# An antibody Fv against a Streptomyces cyclase

The binder covered a patch of a Streptomyces cyclase where a loop, offering backbone hydrogen-bonding groups, lay beside a helical face of leucines and arginines.

Target: MYVLRVEHSVPEYEAWKRAFDGDPLGRGAVGVRAYRVMRPVGDPGRVLIDLDFDDREPAERMLIRLRELWSRLPAATPPPDGELTEVMETGRY

Starting Fv: VH: QVQLVQSGAEVKKPGSSVKVSCKASGYTFTDYFMHWVRQAPGQGLEWMGEIDPEVGNTDYNQRFKGRVTITADESTSTAYMELSSLRSEDTAVYYCARTLHPLLPTLAIWGQGTLVTVSS VL: DIVMTQTPLSLSVTPGQPASISCRSSQSLLFEGAFNLLHWYLQKPGQSPQLLIYEADKRASGVPDRFSGSGSGTDFTLKISRVEAEDVGVYYCMQSFSRPPTFGQGTKLEIK

Predicted complex (target, then binder):
Amino acid sequence: MYVLRVEHSVPEYEAWKRAFDGDPLGRGAVGVRAYRVMRPVGDPGRVLIDLDFDDREPAERMLIRLRELWSRLPAATPPPDGELTEVMETGRY
Amino acid sequence: QVQLVQSGAEVKKPGSSVKVSCKASGYTFTDYFMHWVRQAPGQGLEWMGEIDPEVGNTDYNQRFKGRVTITADESTSTAYMELSSLRSEDTAVYYCARTLHPLLPTLAIWGQGTLVTVSS
Amino acid sequence: DIVMTQTPLSLSVTPGQPASISCRSSQSLLFEGAFNLLHWYLQKPGQSPQLLIYEADKRASGVPDRFSGSGSGTDFTLKISRVEAEDVGVYYCMQSFSRPPTFGQGTKLEIK
């Protein structure tokens, strides 16, 4: 399982969430199987998103294409970014 | 020159299925999503769904989710849309369309359309 | 679903005159503060739709510069500075901000 981790500066969470819920990218056809939307507890101006994939290749493609899309944004500080990770272990207590 | 060429017109009975093909040429088939849009006679346009032809992942308009199946064959650079349990209101021209951008559904290149007529 | 409302639904224009078509969405189409996910298509009689304008104001390849798009958020306009006979057809706006993508009901342009 692979997780694409995205970090985004979102001054207005509700506006961002409406766009996210609209799903303009078509997350299902891109290959996203599940997602988590998280906010740092001490920093409400940021959002962290995990996008879960079964396969590495679709996740890699999505990250490359997202970085291309993000390069078209006005100079944002900080810009959105992402990192592809592989789940090595999952545990429960 | 990018081209999308669709299969010919079909006449179908209610309750049957139709499968429309869309053959792509002039570009790398797996680099762009393929979409399907329909237009009933004298009516507007309605998006049906999409496929990533490289891996076969799909997304559908919920209005069709039980009846539409979109597939792609990389070896022939051909996408397919199958609509089952046909009704008379499914009479329409069906279009395939390729995106301009890999991630955003800006439908830039359209096939010529396939008329499907559903009548008893 | 986002509702797209076009006005007028029909337009009759003398060749050489300007034309303007309005499209309003039921919610903002501004994505990432930068991309208005609103697109314009022309369907000429007996033809497939063709892309004219994407992301509100960008002309597609091969589209004459007499076509221009403007607007942001919920209100968008397509303008034809000087209508020609080949511009006859039905114009549609489409939003790609929220799935499913949806189209306006169309504006039929005729030459009088």
């Amino acid at each position: 399982m692979y997780v694409l981790r995205v970090e985004h500066s979102v001054p207005e969470y509700e506006a961002w969430k409406r766009a996210f819920d609209g799903d303009p990218l078509g997350r299902g056809a891109v290959g996203v199987r599940a997602y988590r939307v998280m906010r740092p507890v001490g920093d409400p101006g940021r959002v962290l998103i995990d996008l879960d994939f079964d396969d590495r290749e679709p996740a890699e493609r999505m990250l490359i294409r997202l970085r291309e899309l993000w390069s078209r944004l006005p100079a944002a500080t900080p810009p959105p970014d992402g990192e592809l990770t592989e789940v090595m272990e999952t545990g429960r207590y | 020159q990018v081209q999308l060429v669709q299969s010919g017109a079909e006449v179908k009975k209610p309750g049957s299925s139709v499968k429309v093909s869309c053959k792509a040429s002039g570009y790398t088939f797996t680099d762009y999503f393929m979409h399907w849009v329909r237009q009933a006679p004298g009516q507007g346009l309605e998006w049906m769904g999409e496929i990533d032809p490289e891996v076969g992942n799909t997304d559908y308009n919920q209005r069709f989710k039980g009846r539409v199946t979109i597939t792609a064959d990389e070896s022939t650079s051909t996408a397919y849309m199958e609509l089952s349990s046909l009704r008379s209101e499914d009479t329409a021209v069906y279009y395939c369309a390729r995106t301009l951008h890999p991630l955003l559904p800006t439908l830039a290149i359209w096939g010529q359309g396939t008329l499907v007529t559903v009548s008893s | 679903d986002i509702v797209m409302t076009q006005t007028p639904l029909s337009l009759s224009v003398t060749p050489g005159q300007p034309a303007s078509i309005s499209c309003r969405s039921s919610q903002s189409l501004l994505f990432e503060g930068a991309f208005n996910l609103l697109h314009w298509y022309l369907q000429k009689p007996g033809q497939s739709p063709q892309l004219l304008i994407y992301e509100a104001d960008k002309r597609a390849s091969g589209v004459p510069d007499r076509f221009s798009g403007s607007g942001s958020g919920t209100d968008f306009t397509l303008k034809i500075s000087r209508v020609e006979a080949e511009d006859v057809g039905v114009y549609y706006c489409m939003q790609s901000f929220s799935r499913p993508p949806t189209f306006g009901q169309g504006t039929k342009l005729e030459i009088k």

All structures and effects on binding came from computational prediction, and none from experiment. Numbering is sequential along each chain, and residues without a heavy-chain or light-chain label belong to the target. The starting Fv served as the first lead.

## Step 1: heavy-chain D52L, light-chain F97W and R99G

Heavy-chain D52 formed a salt bridge with R61, light-chain F97 lay against R18 and A19, and light-chain R99 gripped the G22–G26 loop. The variant, set against the current lead, was a weaker predicted binder. Leucine met V30, tryptophan kept phenylalanine's partners, and glycine retained only a backbone bond to G22. The lost polar interactions probably mattered.

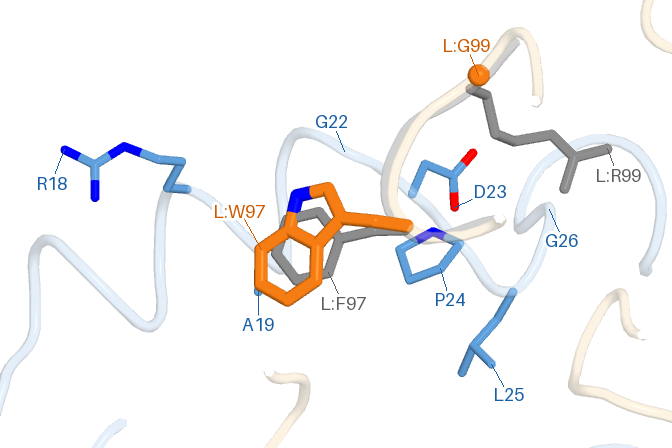
Light-chain F97W and R99G beside R18, A19 and G22–G26, with old side chains gray, new ones orange and target residues blue. Dashes in these pictures mark polar contacts in a single prediction; a bond that most other predictions lack is treated as absent in the text.

## Step 2: heavy-chain T106I

The threonine had no lasting target contact. Relative to the current lead, predicted binding improved, and the change was kept. Isoleucine also lacked steady contact, but heavy-chain L103 reached L69, suggesting an indirect effect on CDR-H3.

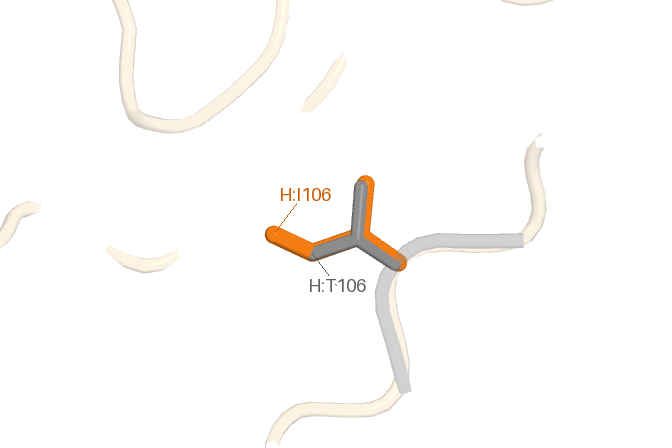
Heavy-chain T106I, with no target residue near enough to draw.

## Step 3: heavy-chain N57H, light-chain S96I and S98T

The old residues respectively touched A29, grazed P24 and touched G22. Next to the current lead, the variant was predicted to bind equally well. Histidine added G31, but the contacts otherwise held, and nothing was adopted.

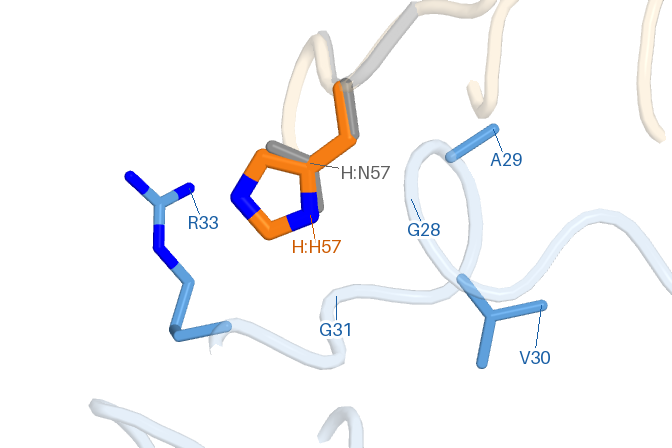
Heavy-chain N57H near G28–G31.

## Step 4: heavy-chain F33H, light-chain L37W and R99S

Heavy-chain F33 covered A29 and V30, light-chain L37 met P24, and light-chain R99 hydrogen-bonded to the G22–P24 backbone. With these changes, predicted binding got worse. Histidine kept both partners and tryptophan added L69, but serine preserved only the G22 bond, a plausible source of the loss.

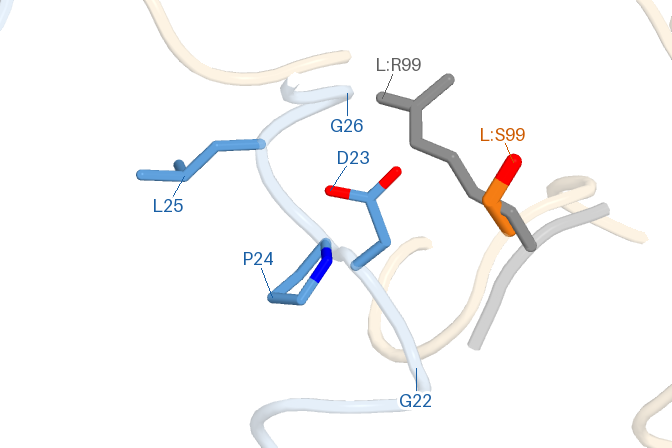
Light-chain R99S beside G22–G26.

## Step 5: heavy-chain N57S, light-chain E55Q and R99S

Heavy-chain N57 touched A29, light-chain E55 paired with R72, and light-chain R99 held the loop. Against the current lead, this was a far weaker predicted binder. No reliable pose emerged, though removing two charged anchors may have been responsible.

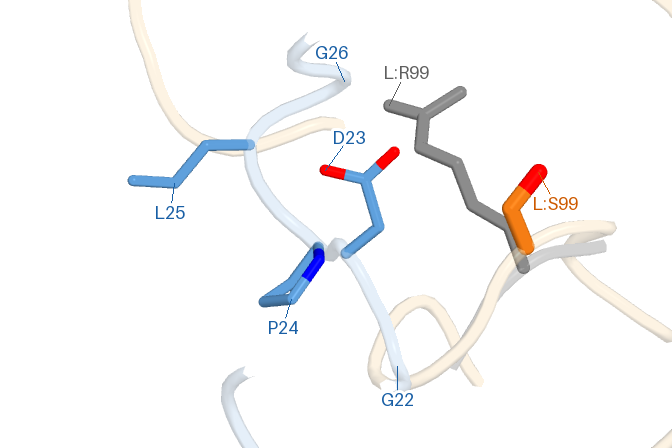
Light-chain R99S with G22–G26.

## Step 6: light-chain E32L

The glutamate hydrogen-bonded to H8 and touched L73. Modelled binding persisted unchanged, and the lead stood. Leucine kept only L73, so the H8 bond seemed dispensable.

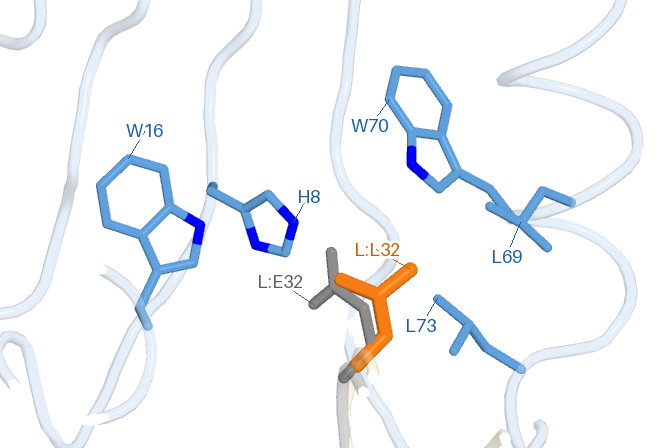
Light-chain E32L near H8, L69 and L73.

## Step 7: heavy-chain P105R and I106T, light-chain D57S

Heavy-chain P105 grazed P24, while the other two lacked steady contacts. Next to the current lead, the variant was predicted to bind worse. Arginine merely brushed P24–G26, and light-chain R99 lost its bond to D23. Removing a rigid proline or undoing the earlier isoleucine may have unsettled CDR-H3.

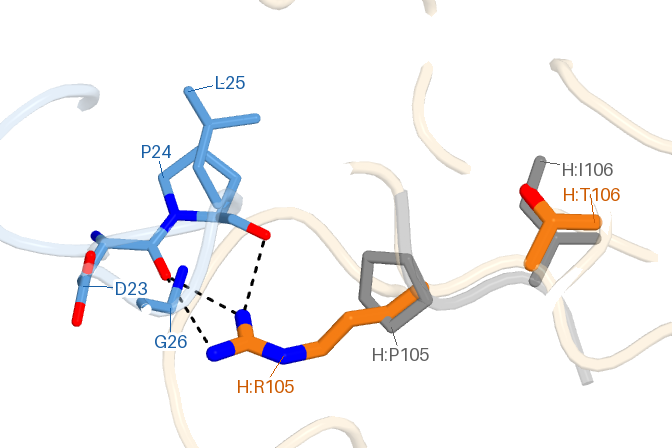
Heavy-chain P105R and I106T with D23–G26.

## Step 8: light-chain D57S

The aspartate had no stable target partner. With this change alone, predicted binding stayed where it was, as did the lead. Serine found no partner either, pointing to the heavy-chain changes for the preceding loss. Heavy-chain L103 released L69 without evident cost, so that contact hardly explained step 2.

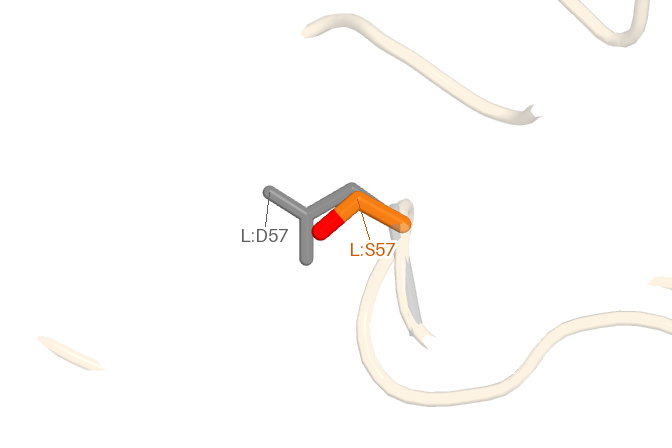
Light-chain D57S, with no target residue within drawing range.

## Step 9: light-chain F31I, F35Y and S98R

Light-chain F31 touched A19, P24 and L69; light-chain F35 touched L69, R72 and L73; the serine met G22. The variant was a predicted equivalent of the current lead and was set aside. Isoleucine only grazed A19 and tyrosine lost L73, but arginine bonded to the R18 backbone, perhaps compensating.

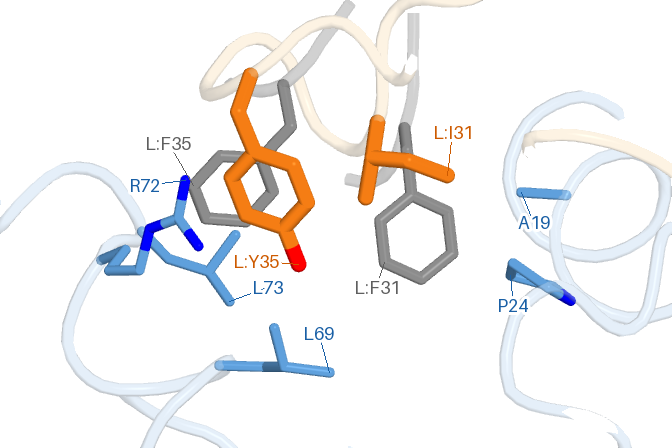
Light-chain F31I and F35Y among A19, P24, L69, R72 and L73.

## Step 10: light-chain R99I

The arginine bonded to the G22–P24 backbone and rested against D23 and G26. Relative to the current lead, computed binding deteriorated. Isoleucine kept the G22 bond and D23 packing, but its side chain could donate no hydrogen bonds. This isolated change supported a specific role for arginine's polar tip.

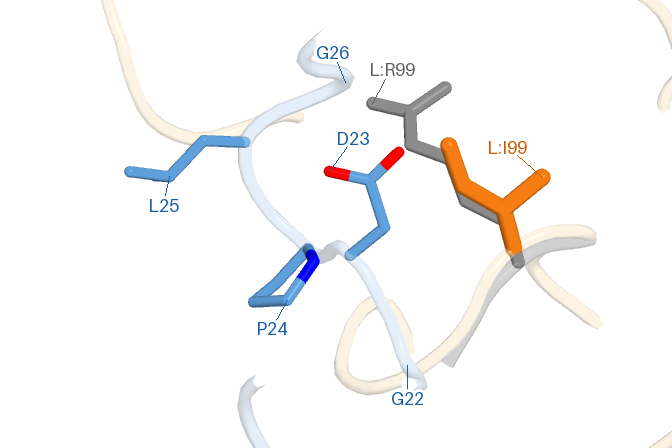
Light-chain R99I beside G22–G26.

## Step 11: heavy-chain F33L, light-chain E32L and F97L

Heavy-chain F33 covered A29 and V30, light-chain E32 met H8 and L73, and light-chain F97 touched A19. Next to the current lead, the variant was predicted to bind better and replaced it. The leucines respectively met V30, met L69, and skimmed A19 and G22–P24. Flexible aliphatic groups may have fitted better, although none could be credited individually, and light-chain E32L alone had been neutral.

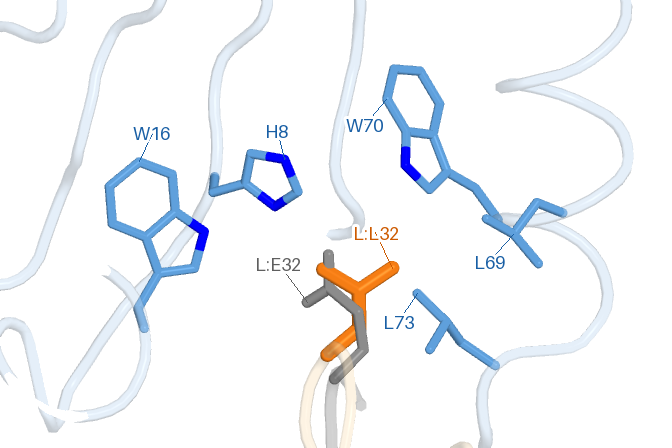
Light-chain E32L near H8, W16, L69, W70 and L73.

## Step 12: heavy-chain L103S and L104K, light-chain L32V

Heavy-chain L103 nestled among L25, R65, L66 and L69, and both other leucines touched L69. Here, predicted binding got far worse. The model could not place the binder confidently. Polar groups probably suited this greasy patch poorly, especially a lysine near target arginines.

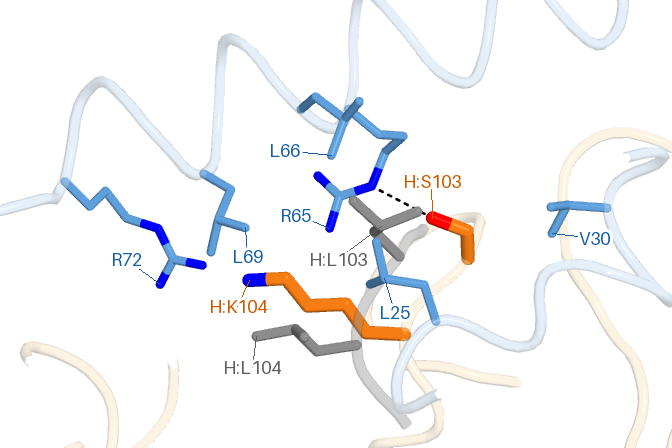
Heavy-chain L103S and L104K with L25, R65, L66 and L69.

## Step 13: heavy-chain P102S, light-chain L97W and S98G

The proline pressed against R65, the leucine skimmed A19 and the loop, and the serine grazed G22. Set against the current lead, the variant was a far weaker predicted binder. Heavy-chain S102 lost R65, tryptophan met R18 and A19, and glycine still grazed G22. Losing proline and adding glycine may have loosened both CDR3 loops.

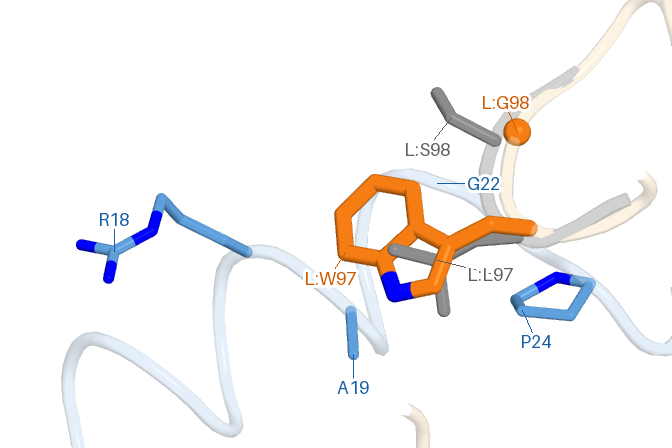
Light-chain L97W and S98G near R18, A19, G22 and P24.

## Step 14: heavy-chain N57G, T99R and H101L

The asparagine bonded to the G28 backbone and touched A29; the others had no steady partners. Predicted binding improved over the current lead, and all three changes were carried forward. The new residues only brushed A29, L25 and R72 respectively, while heavy-chain D52 gained V30. These contacts did not readily explain the gain.

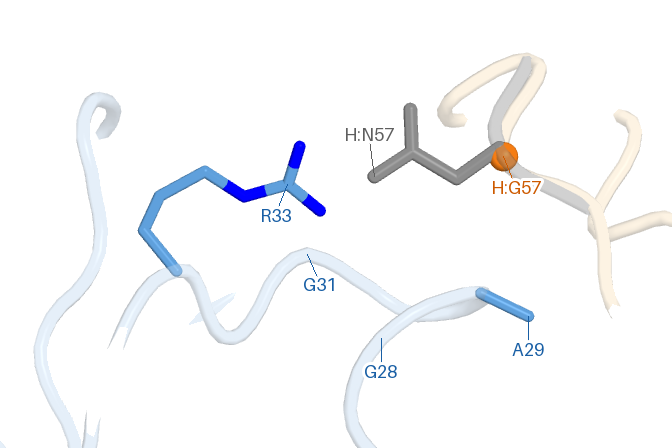
Heavy-chain N57G near G28, A29 and G31.

## Step 15: heavy-chain V55I

The valine lay against V30 and P58. Next to the current lead, the variant was expected to bind equally well and was not kept. Isoleucine retained only V30, so its extra carbon apparently offered nothing.

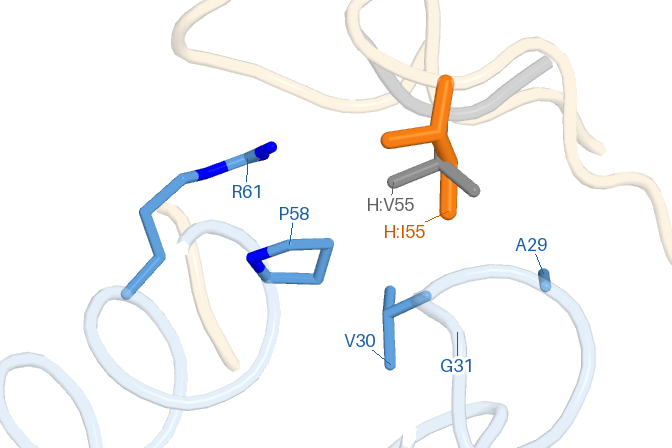
Heavy-chain V55I near V30, P58 and R61.

## Step 16: heavy-chain L33Y

The leucine rested on V30. With tyrosine, modelled binding got worse. It touched A29 and bonded to the G26 and V30 backbone, but heavy-chain E50, heavy-chain D52 and light-chain R99 lost packing nearby. The larger side chain may have displaced its neighbours.

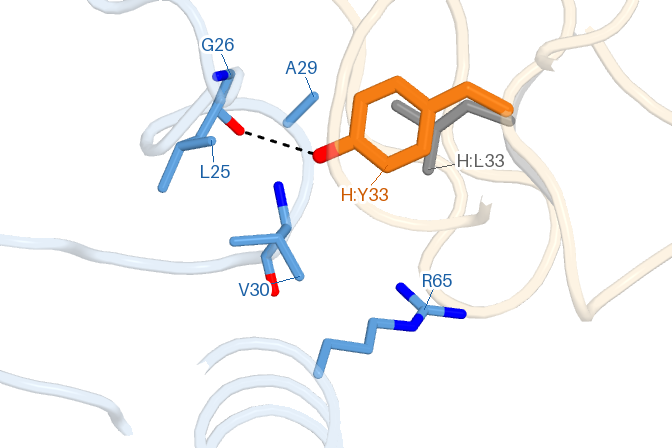
Heavy-chain L33Y beside G26, A29 and V30.

## Step 17: heavy-chain R99L

This arginine only brushed L25. The variant was an equivalent predicted binder, so the current lead remained. Leucine made no steady contact, suggesting that this heavy-chain position needed no charge.

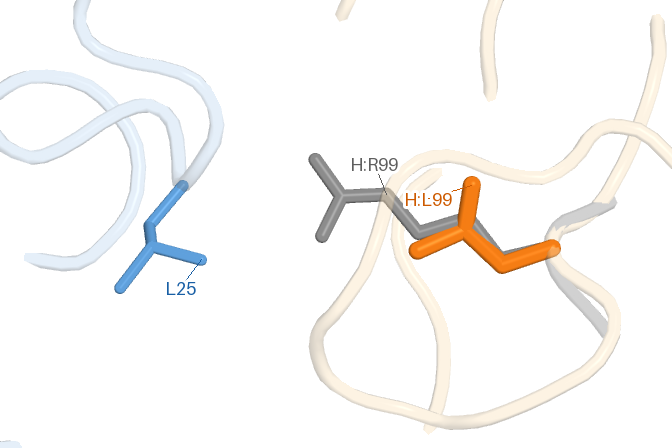
Heavy-chain R99L near L25.

## Step 18: light-chain L37I, S96N and L97F

Light-chain L37 and light-chain S96 grazed P24, and light-chain L97 touched A19. Next to the current lead, the variant was predicted to bind worse. Isoleucine lost contact, asparagine still grazed P24, and phenylalanine added R18. Light-chain R99 lost its P24 bond and G26 packing, possibly through crowding.

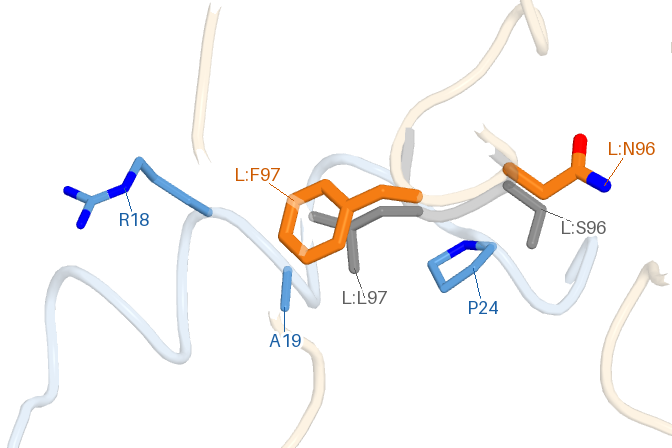
Light-chain L97F and S96N near R18, A19 and P24.

## The resulting design

The best design came from step 14 and was predicted to bind far better than the start. It carried heavy-chain F33L, N57G, T99R, H101L and T106I, with light-chain E32L and F97L.

Final Fv: VH: QVQLVQSGAEVKKPGSSVKVSCKASGYTFTDYLMHWVRQAPGQGLEWMGEIDPEVGGTDYNQRFKGRVTITADESTSTAYMELSSLRSEDTAVYYCARRLLPLLPILAIWGQGTLVTVSS VL: DIVMTQTPLSLSVTPGQPASISCRSSQSLLFLGAFNLLHWYLQKPGQSPQLLIYEADKRASGVPDRFSGSGSGTDFTLKISRVEAEDVGVYYCMQSLSRPPTFGQGTKLEIK

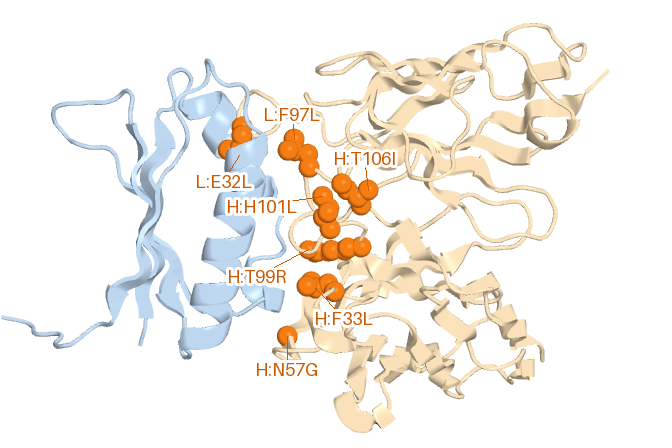
The final complex, with the target pale blue, the binder pale orange and changed side chains as orange spheres.

## What this target wants

The predictions favored arginine at light-chain 99 to hydrogen-bond the target loop's backbone, and a nonpolar cluster over L25, L66 and L69, built from heavy-chain L103, light-chain L32 and an aromatic at light-chain 35. Heavy-chain P102 rested on R65. Acidic heavy-chain D52 and E54 paired with the target's R61, and light-chain E55 with R72, though these contributions were never isolated.

Isoleucine was preferred to threonine at heavy-chain 106 despite lacking steady contact. Leucines at heavy-chain 33 and light-chain 97 were favored within one combination, as were glycine at heavy-chain 57 and leucine at heavy-chain 101 within another.

The predictions argued against replacing light-chain R99 or placing tyrosine at heavy-chain 33. From combined changes only, they also disfavored polar residues at heavy-chain 103 and 104, loss of the CDR-H3 prolines, and aromatic bulk at light-chain 97.